User: The target is a DUF1488 family protein from Burkholderiales, with this sequence: MHAIQMGLNPAMQAVDMVVEIDGRRVKALIPREVFELCLRSPATPEAWLRCCEEHADVLQAAIRRRFAAKPQDQVVVRSSDFGALAPDAEEAPS

The starting minibinder is: SIPEDIREEAEFYRRRFPGPDQYRELARRFVRYVAVYYYAGMISEEEFVEAVKRNLPDIPPEYVEEGFREVA

This is the structural model for those sequences.
Amino acid sequence: MHAIQMGLNPAMQAVDMVVEIDGRRVKALIPREVFELCLRSPATPEAWLRCCEEHADVLQAAIRRRFAAKPQDQVVVRSSDFGALAPDAEEAPS
Amino acid sequence: SIPEDIREEAEFYRRRFPGPDQYRELARRFVRYVAVYYYAGMISEEEFVEAVKRNLPDIPPEYVEEGFREVA
């Protein structure tokens, strides 16, 4: 499993990431909210792309887990997906 | 399912922004998140409104419009 491509989404404030899983291309939408709430990204689109590169393994693992639970060609990444993946995730006030 | 995914994310947002003085930020961010599904073609406009109202039943309409506009 690996990321095939990623880039800013032209229609909304999000990043598109394409990951190949089991021969299928899965399109993941990573919303602005995930960057700001979970990945501590500055509020600029350029920073979101760098953030995706820095956290590529965590993001891809989240997408893979979602795909394993329910195979689908498109998924929207949730802030909730990071609590399940990273036991040592950012300690934010609950 | 998409409704369950959205509900779980609403639970996360309520835990992240628990104070009454944080409600506007909570609501605005949640609406932006749900609107991603609409702009991605995964839900209809009606499904978007229903998902927001189901999870934040007291949301003022202006917060829905504000958040929806901000995601695009």

Model: The structures and binding effects here are all model predictions, so experiments might show something different.

User: What's the binding verdict on A40S?

Model: Unfavorable: weaker predicted binding. A40, in the binder's second helix, only grazes the target's M12, L29 and Q74. Serine rests against M12, but the backbone hydrogen bond from binder V71 to target Q13 disappears. A hydroxyl may be a poor fit beside these largely greasy neighbors.

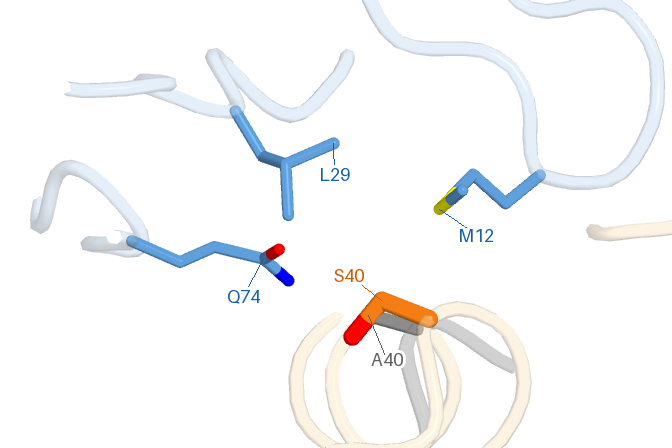
A40S beside target M12, L29 and Q74, with the old side chain gray, the new one orange and target residues blue. Only one of the repeated predictions is pictured each time, with dashes for its possible hydrogen bonds; the description keeps to bonds found in a majority of the models.

User: Would ordering R29H give me a better binder than the starting design?

Model: No, a worse one is predicted. In the second helix, binder R29 forms salt bridges with target E33 and E36 and lies against L37. Histidine still touches L37 and hydrogen-bonds to E33, but it is shorter and mostly neutral, and the salt bridges go, which probably explains the drop. The binder's tail also loses its hydrogen bonds to target Q13.

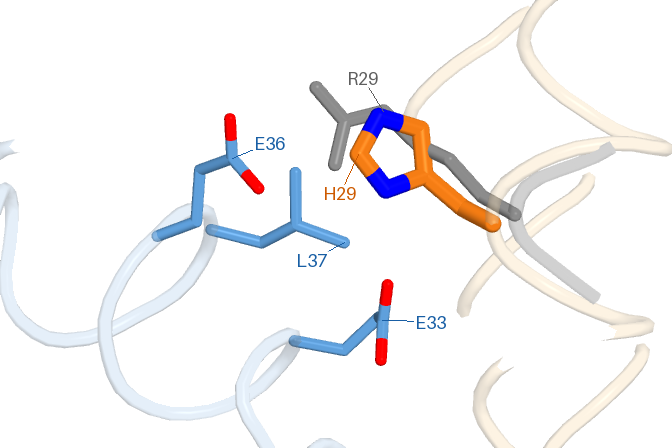
R29H with target E33, E36 and L37.

User: Does E8D undermine what the template, our best design so far, does well against the target?

Model: Yes, it is predicted to undermine it. In the first helix, either acid forms a salt bridge with target R78, so that contact doesn't explain the result. The shorter aspartate may shift its surroundings, since binder E9 loses a hydrogen bond to target S80.

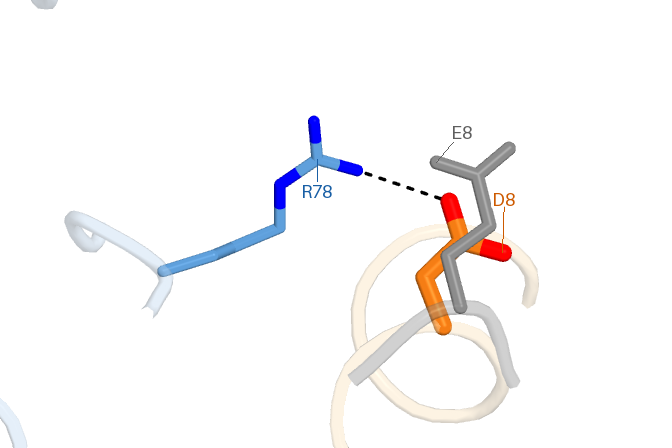
E8D with target R78.

User: Consider R16E. Does it raise, lower or preserve binding?

Model: It lowers predicted binding. Position 16, in the binder's first helix, only brushes target L37 before and after. Nearby, binder F12 gains contact with target L37 and C38, while binder E9 loses its hydrogen bonds to S80. Reversing the charge may be unwelcome near the target's acidic helix, though no direct contact shows this.

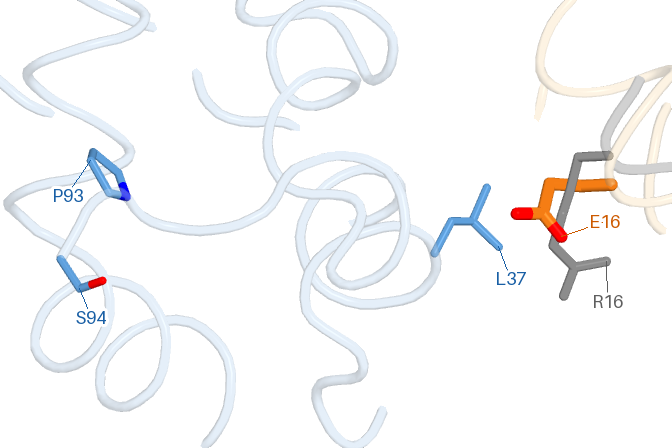
R16E with target L37, P93 and S94.

User: Would E9T leave the binder binding any differently from the template?

Model: Yes, more weakly, by prediction. From the first helix, binder E9 lies along target R78 and S79 and hydrogen-bonds to the backbone and side chains of S79 and S80. Threonine merely grazes R78, apparently too short to reach that network. A new backbone hydrogen bond from binder A40 to target Q74 doesn't make up for it.

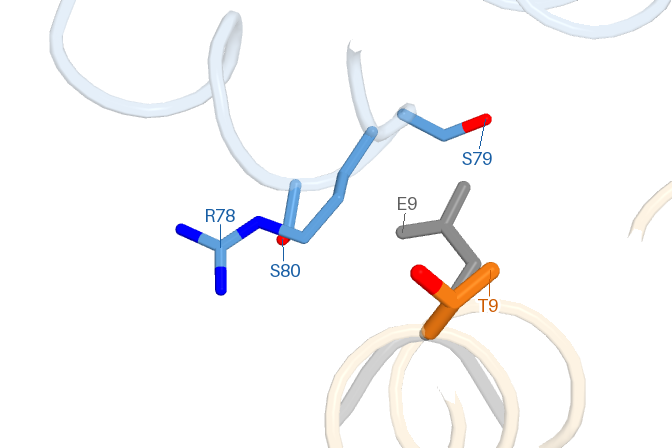
E9T with target R78, S79 and S80.

User: How would Y13V change the binder's engagement with the target?

Model: It weakens the modelled engagement. The ring of Y13, in the first helix, covers target L37, whereas the small valine makes no lasting contact. Binder F12 picks up L37 and C38, but binder D5 loses its salt bridges to target R66 and R78. Both the missing ring and this rearrangement could contribute.

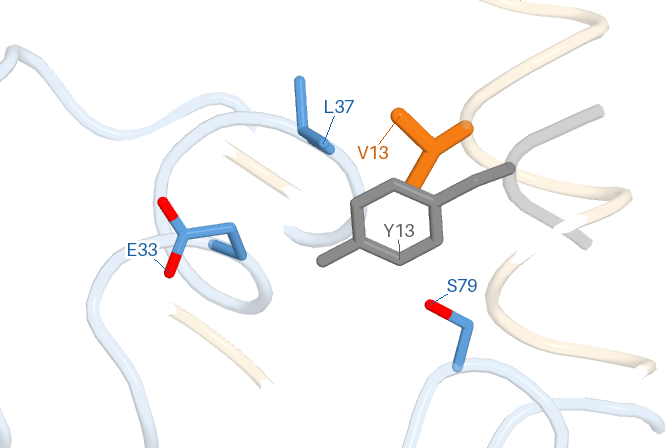
Y13V with target E33, L37 and S79.

User: What's the verdict on E9S?

Model: Unfavorable: binding is expected to weaken. Serine only skims target R78 and S80, and the glutamate's hydrogen bonds to S79 and S80 vanish. Together with threonine, this suggests that a short hydroxyl side chain cannot stand in for a carboxylate with reach. The template is still the starting design.

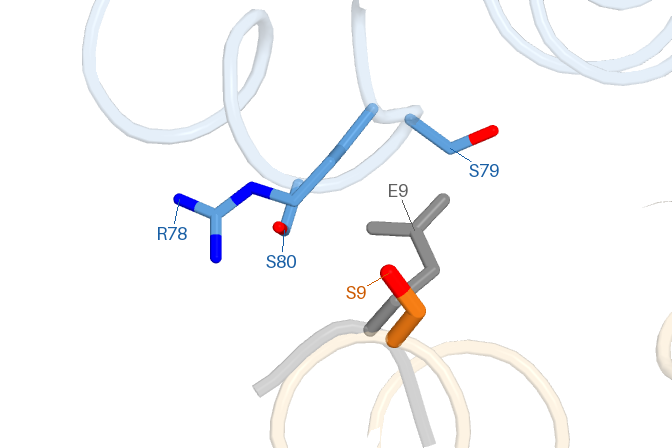
E9S with target R78, S79 and S80.

User: Would ordering R32N give me a better binder than I have now?

Model: Yes, a better binder is predicted, and this mutant becomes the template. The binder's R32, in the second helix, forms a salt bridge with target E33 but sits close to the target's own R32. Neutral asparagine hydrogen-bonds to that arginine instead. Relief from repulsion plausibly outweighs the lost salt bridge, along with those that binder D5 and E8 lose to target R66 and R78. Binder F12 also settles against target L37 and C38.

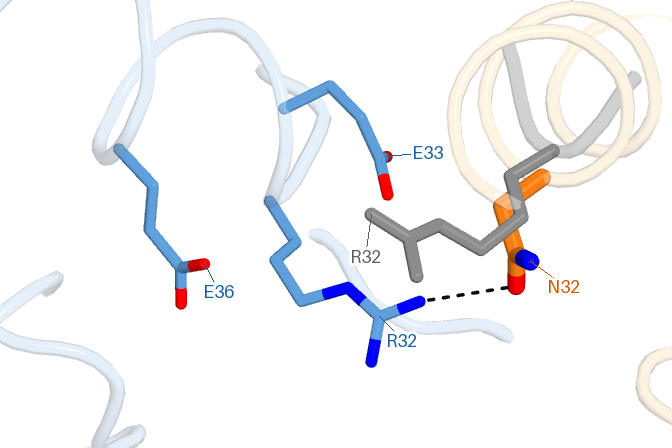
R32N with target R32, E33 and E36.

User: Does Y33F undermine what this template does well?

Model: No, the prediction is that it builds on it, so Y33F is carried forward with R32N. In the second helix, the tyrosine lies against target P31, E33 and V76. Phenylalanine keeps P31 and V76 and touches R78 in place of E33. Without its hydroxyl, the ring may sit more comfortably on this largely nonpolar patch.

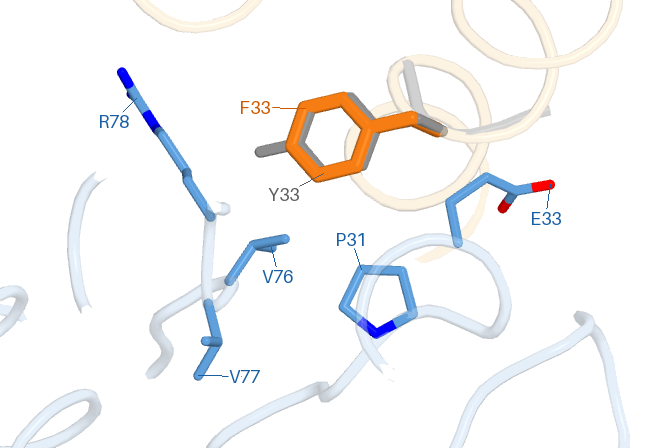
Y33F with target P31, E33, V76, V77 and R78.

User: Does Y39I raise, lower or preserve binding?

Model: It preserves predicted binding, and the template keeps Y39. This second-helix tyrosine leans on target M12. Isoleucine does too and adds A11, although binder N32 loses its hydrogen bond to target R32. A nonpolar side chain seems sufficient here, with or without a ring.

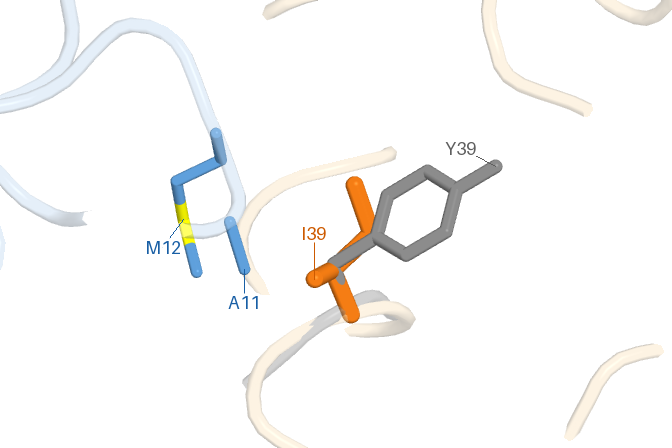
Y39I with target A11 and M12.

User: Would R29H, made on the current template, bind any differently from it?

Model: Yes, far more weakly in the prediction. Histidine again trades the salt bridges to target E33 and E36 for a hydrogen bond to E33, and binder N32 stops hydrogen-bonding to target R32. Binder R29 is itself near that arginine, yet removing its charge brings no net benefit. With N32 in place, the binder may depend more on R29 to pair with the acids.

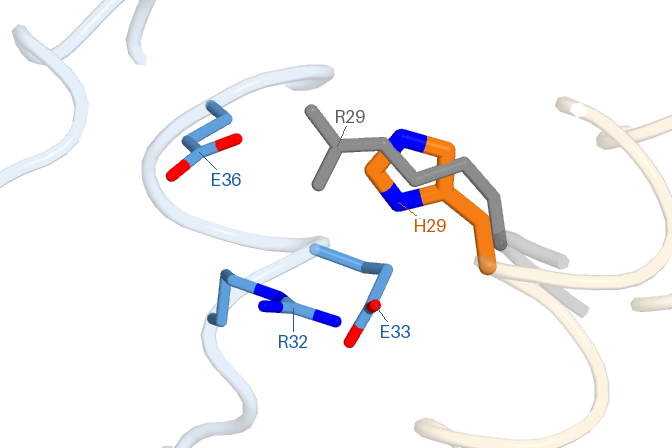
R29H with target R32, E33 and E36.

User: How would A40V change engagement?

Model: It greatly weakens the computed engagement. In this template, binder A40 nestles against target L29 and makes a backbone hydrogen bond to Q74. Valine keeps both and presses on Q74 too, while binder N32 loses its hydrogen bond to target R32. The local contacts don't explain so large a drop, but since serine also fares worse, there may be little room beyond a methyl group.

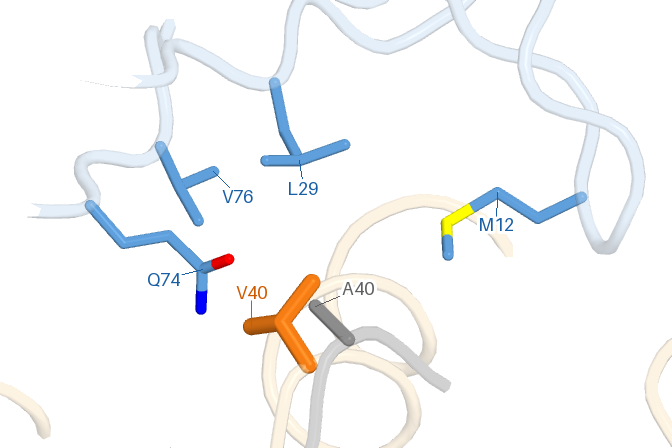
A40V with target M12, L29, Q74 and V76.

User: What's the binding verdict on M42L?

Model: Very unfavorable: much weaker predicted binding. M42, in the loop after the binder's second helix, lies across Q74 and V76 on a target strand. Leucine hardly reaches either, and binder Y37 loses a hydrogen bond to target R78. Greasiness alone appears insufficient without methionine's long, flexible shape.

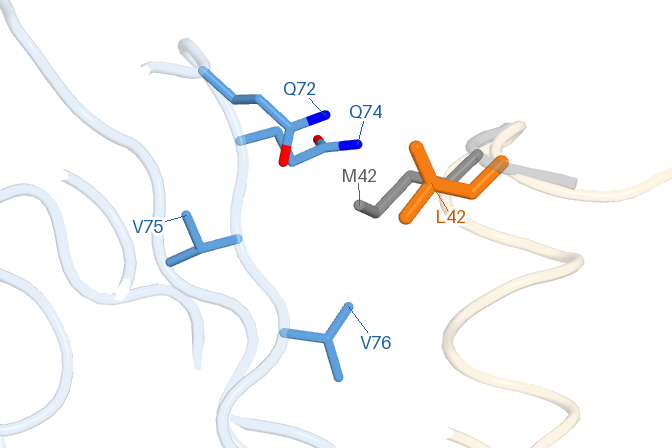
M42L with target Q72, Q74, V75 and V76.

User: Would ordering M42T give me a better binder?

Model: No, it is predicted to be far worse. Threonine is shorter still and partly polar, so it only grazes target Q74 and leaves V76 altogether. A new hydrogen bond from binder R16 to the backbone of target L37 doesn't compensate.

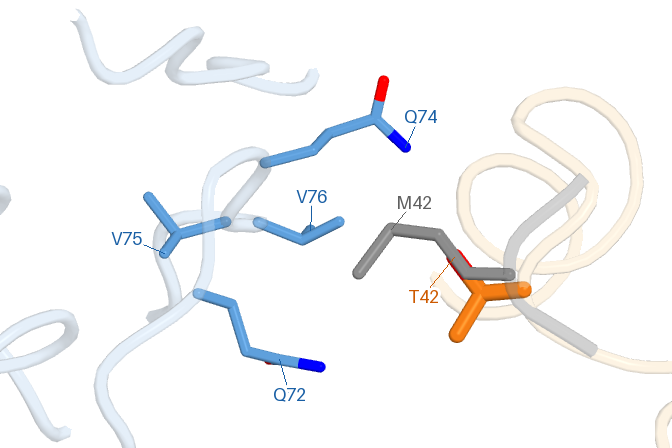
M42T with target Q72, Q74, V75 and V76.

User: Does R16F undermine the template?

Model: Yes, severely, according to the prediction. Binder R16 now rests on target L37, and phenylalanine keeps that contact while adding P87. However, binder F12 leaves L37, N32 loses its hydrogen bond to target R32, and M42 leaves target Q74. The ring may unsettle the binder's seating. Glutamate also removes the positive charge and fares worse, so that charge may matter too.

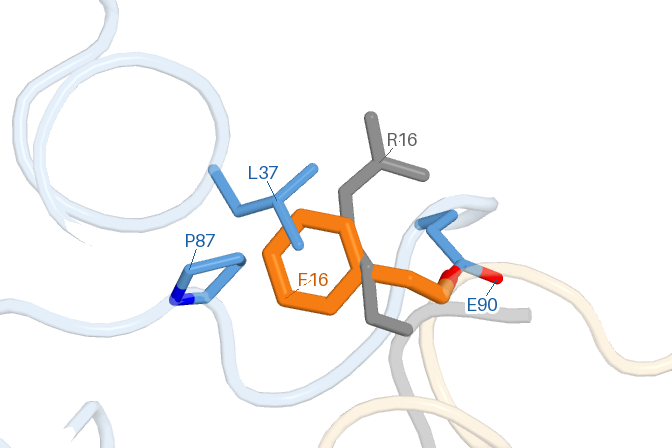
R16F with target L37, P87 and E90.

User: Consider F12R. Does it raise, lower or preserve binding?

Model: It sharply lowers predicted binding. From the first helix, binder F12 fits against target L37, C38 and S79. Arginine hydrogen-bonds to S79 and touches S80 but abandons L37 and C38, and binder R16 also slips off L37. The polar contacts seem a poor exchange for covering that hydrophobic patch.

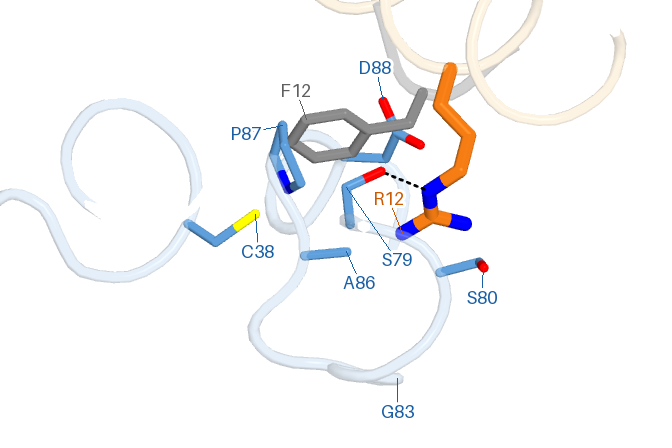
F12R with target C38, S79, S80 and the nearby G83, A86, P87 and D88.

User: Would M42Q bind any differently from the template?

Model: Yes, it is expected to bind much more weakly. Glutamine approaches methionine in length and hydrogen-bonds to the backbone of target Q74, but it gives up the close fit against Q74 and V76. Taken with leucine and threonine, this suggests the position needs both reach and nonpolar character.

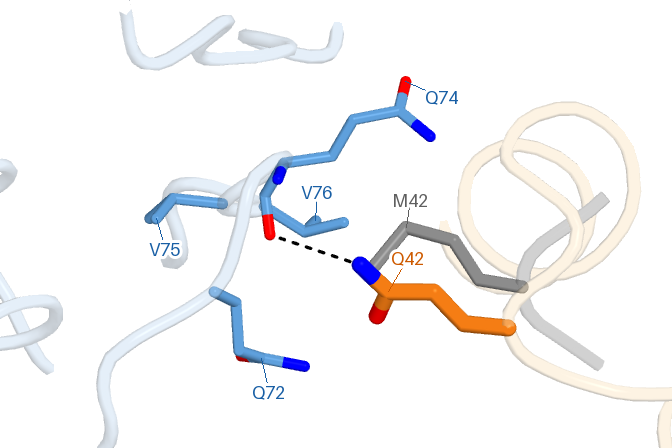
M42Q with target Q72, Q74, V75 and V76.

User: How would Y39D change engagement with the target?

Model: It weakens the modelled engagement greatly. Aspartate hydrogen-bonds to target N9 but lets go of M12, as does binder V36. Binder F12 also loses target C38, and N32 its hydrogen bond to target R32. Since isoleucine keeps M12 and is tolerated, the likely cost is losing nonpolar cover over that methionine.

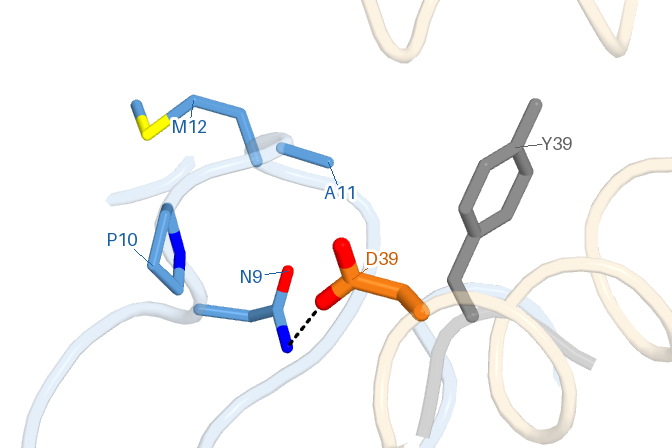
Y39D with target N9, P10, A11 and M12.

User: Which design comes out best overall?

Model: The one carrying R32N and Y33F. It has a confidently modelled interface and is predicted to bind far better than the start. Its sequence is: SIPEDIREEAEFYRRRFPGPDQYRELARRFVNFVAVYYYAGMISEEEFVEAVKRNLPDIPPEYVEEGFREVA

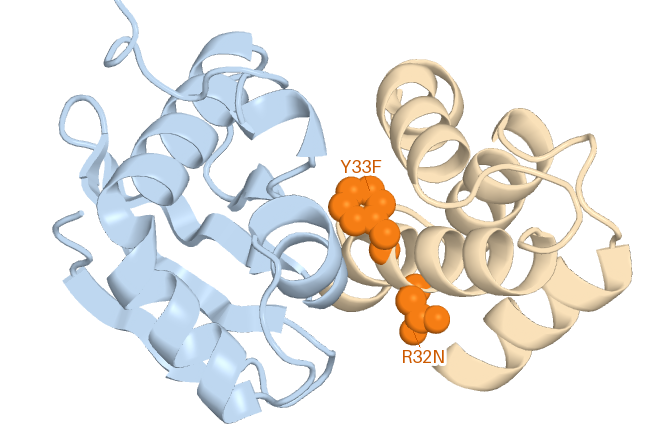
The final complex, with the target pale blue, the binder pale orange and the side chains that differ from the start as orange spheres.

User: What does this target want from a binder?

Model: The predictions favor nonpolar cover in two areas. The binder's second helix and following loop meet target M12, L29, P31 and V76 through F33, V36, Y37, Y39, A40 and M42, though V36 and Y37 are untested. They favor phenylalanine over tyrosine at 33, tyrosine or isoleucine at 39, a small alanine at 40 and methionine at 42. In the first helix, the rings of F12 and Y13 cover the area around target L37, with R16 alongside.

The favored polar contacts are specific: a long acid at binder position 9 for target S79 and S80, arginine at 29 for target E33 and E36, and neutral asparagine at 32 facing the target's R32. Glutamate is also preferred to aspartate at 8.

The predictions argue against a positive charge at binder position 32, shortening the side chains at 9, 13 or 29, enlarging 40, and trading nonpolar contact for a hydrogen bond at 12, 39 or 42.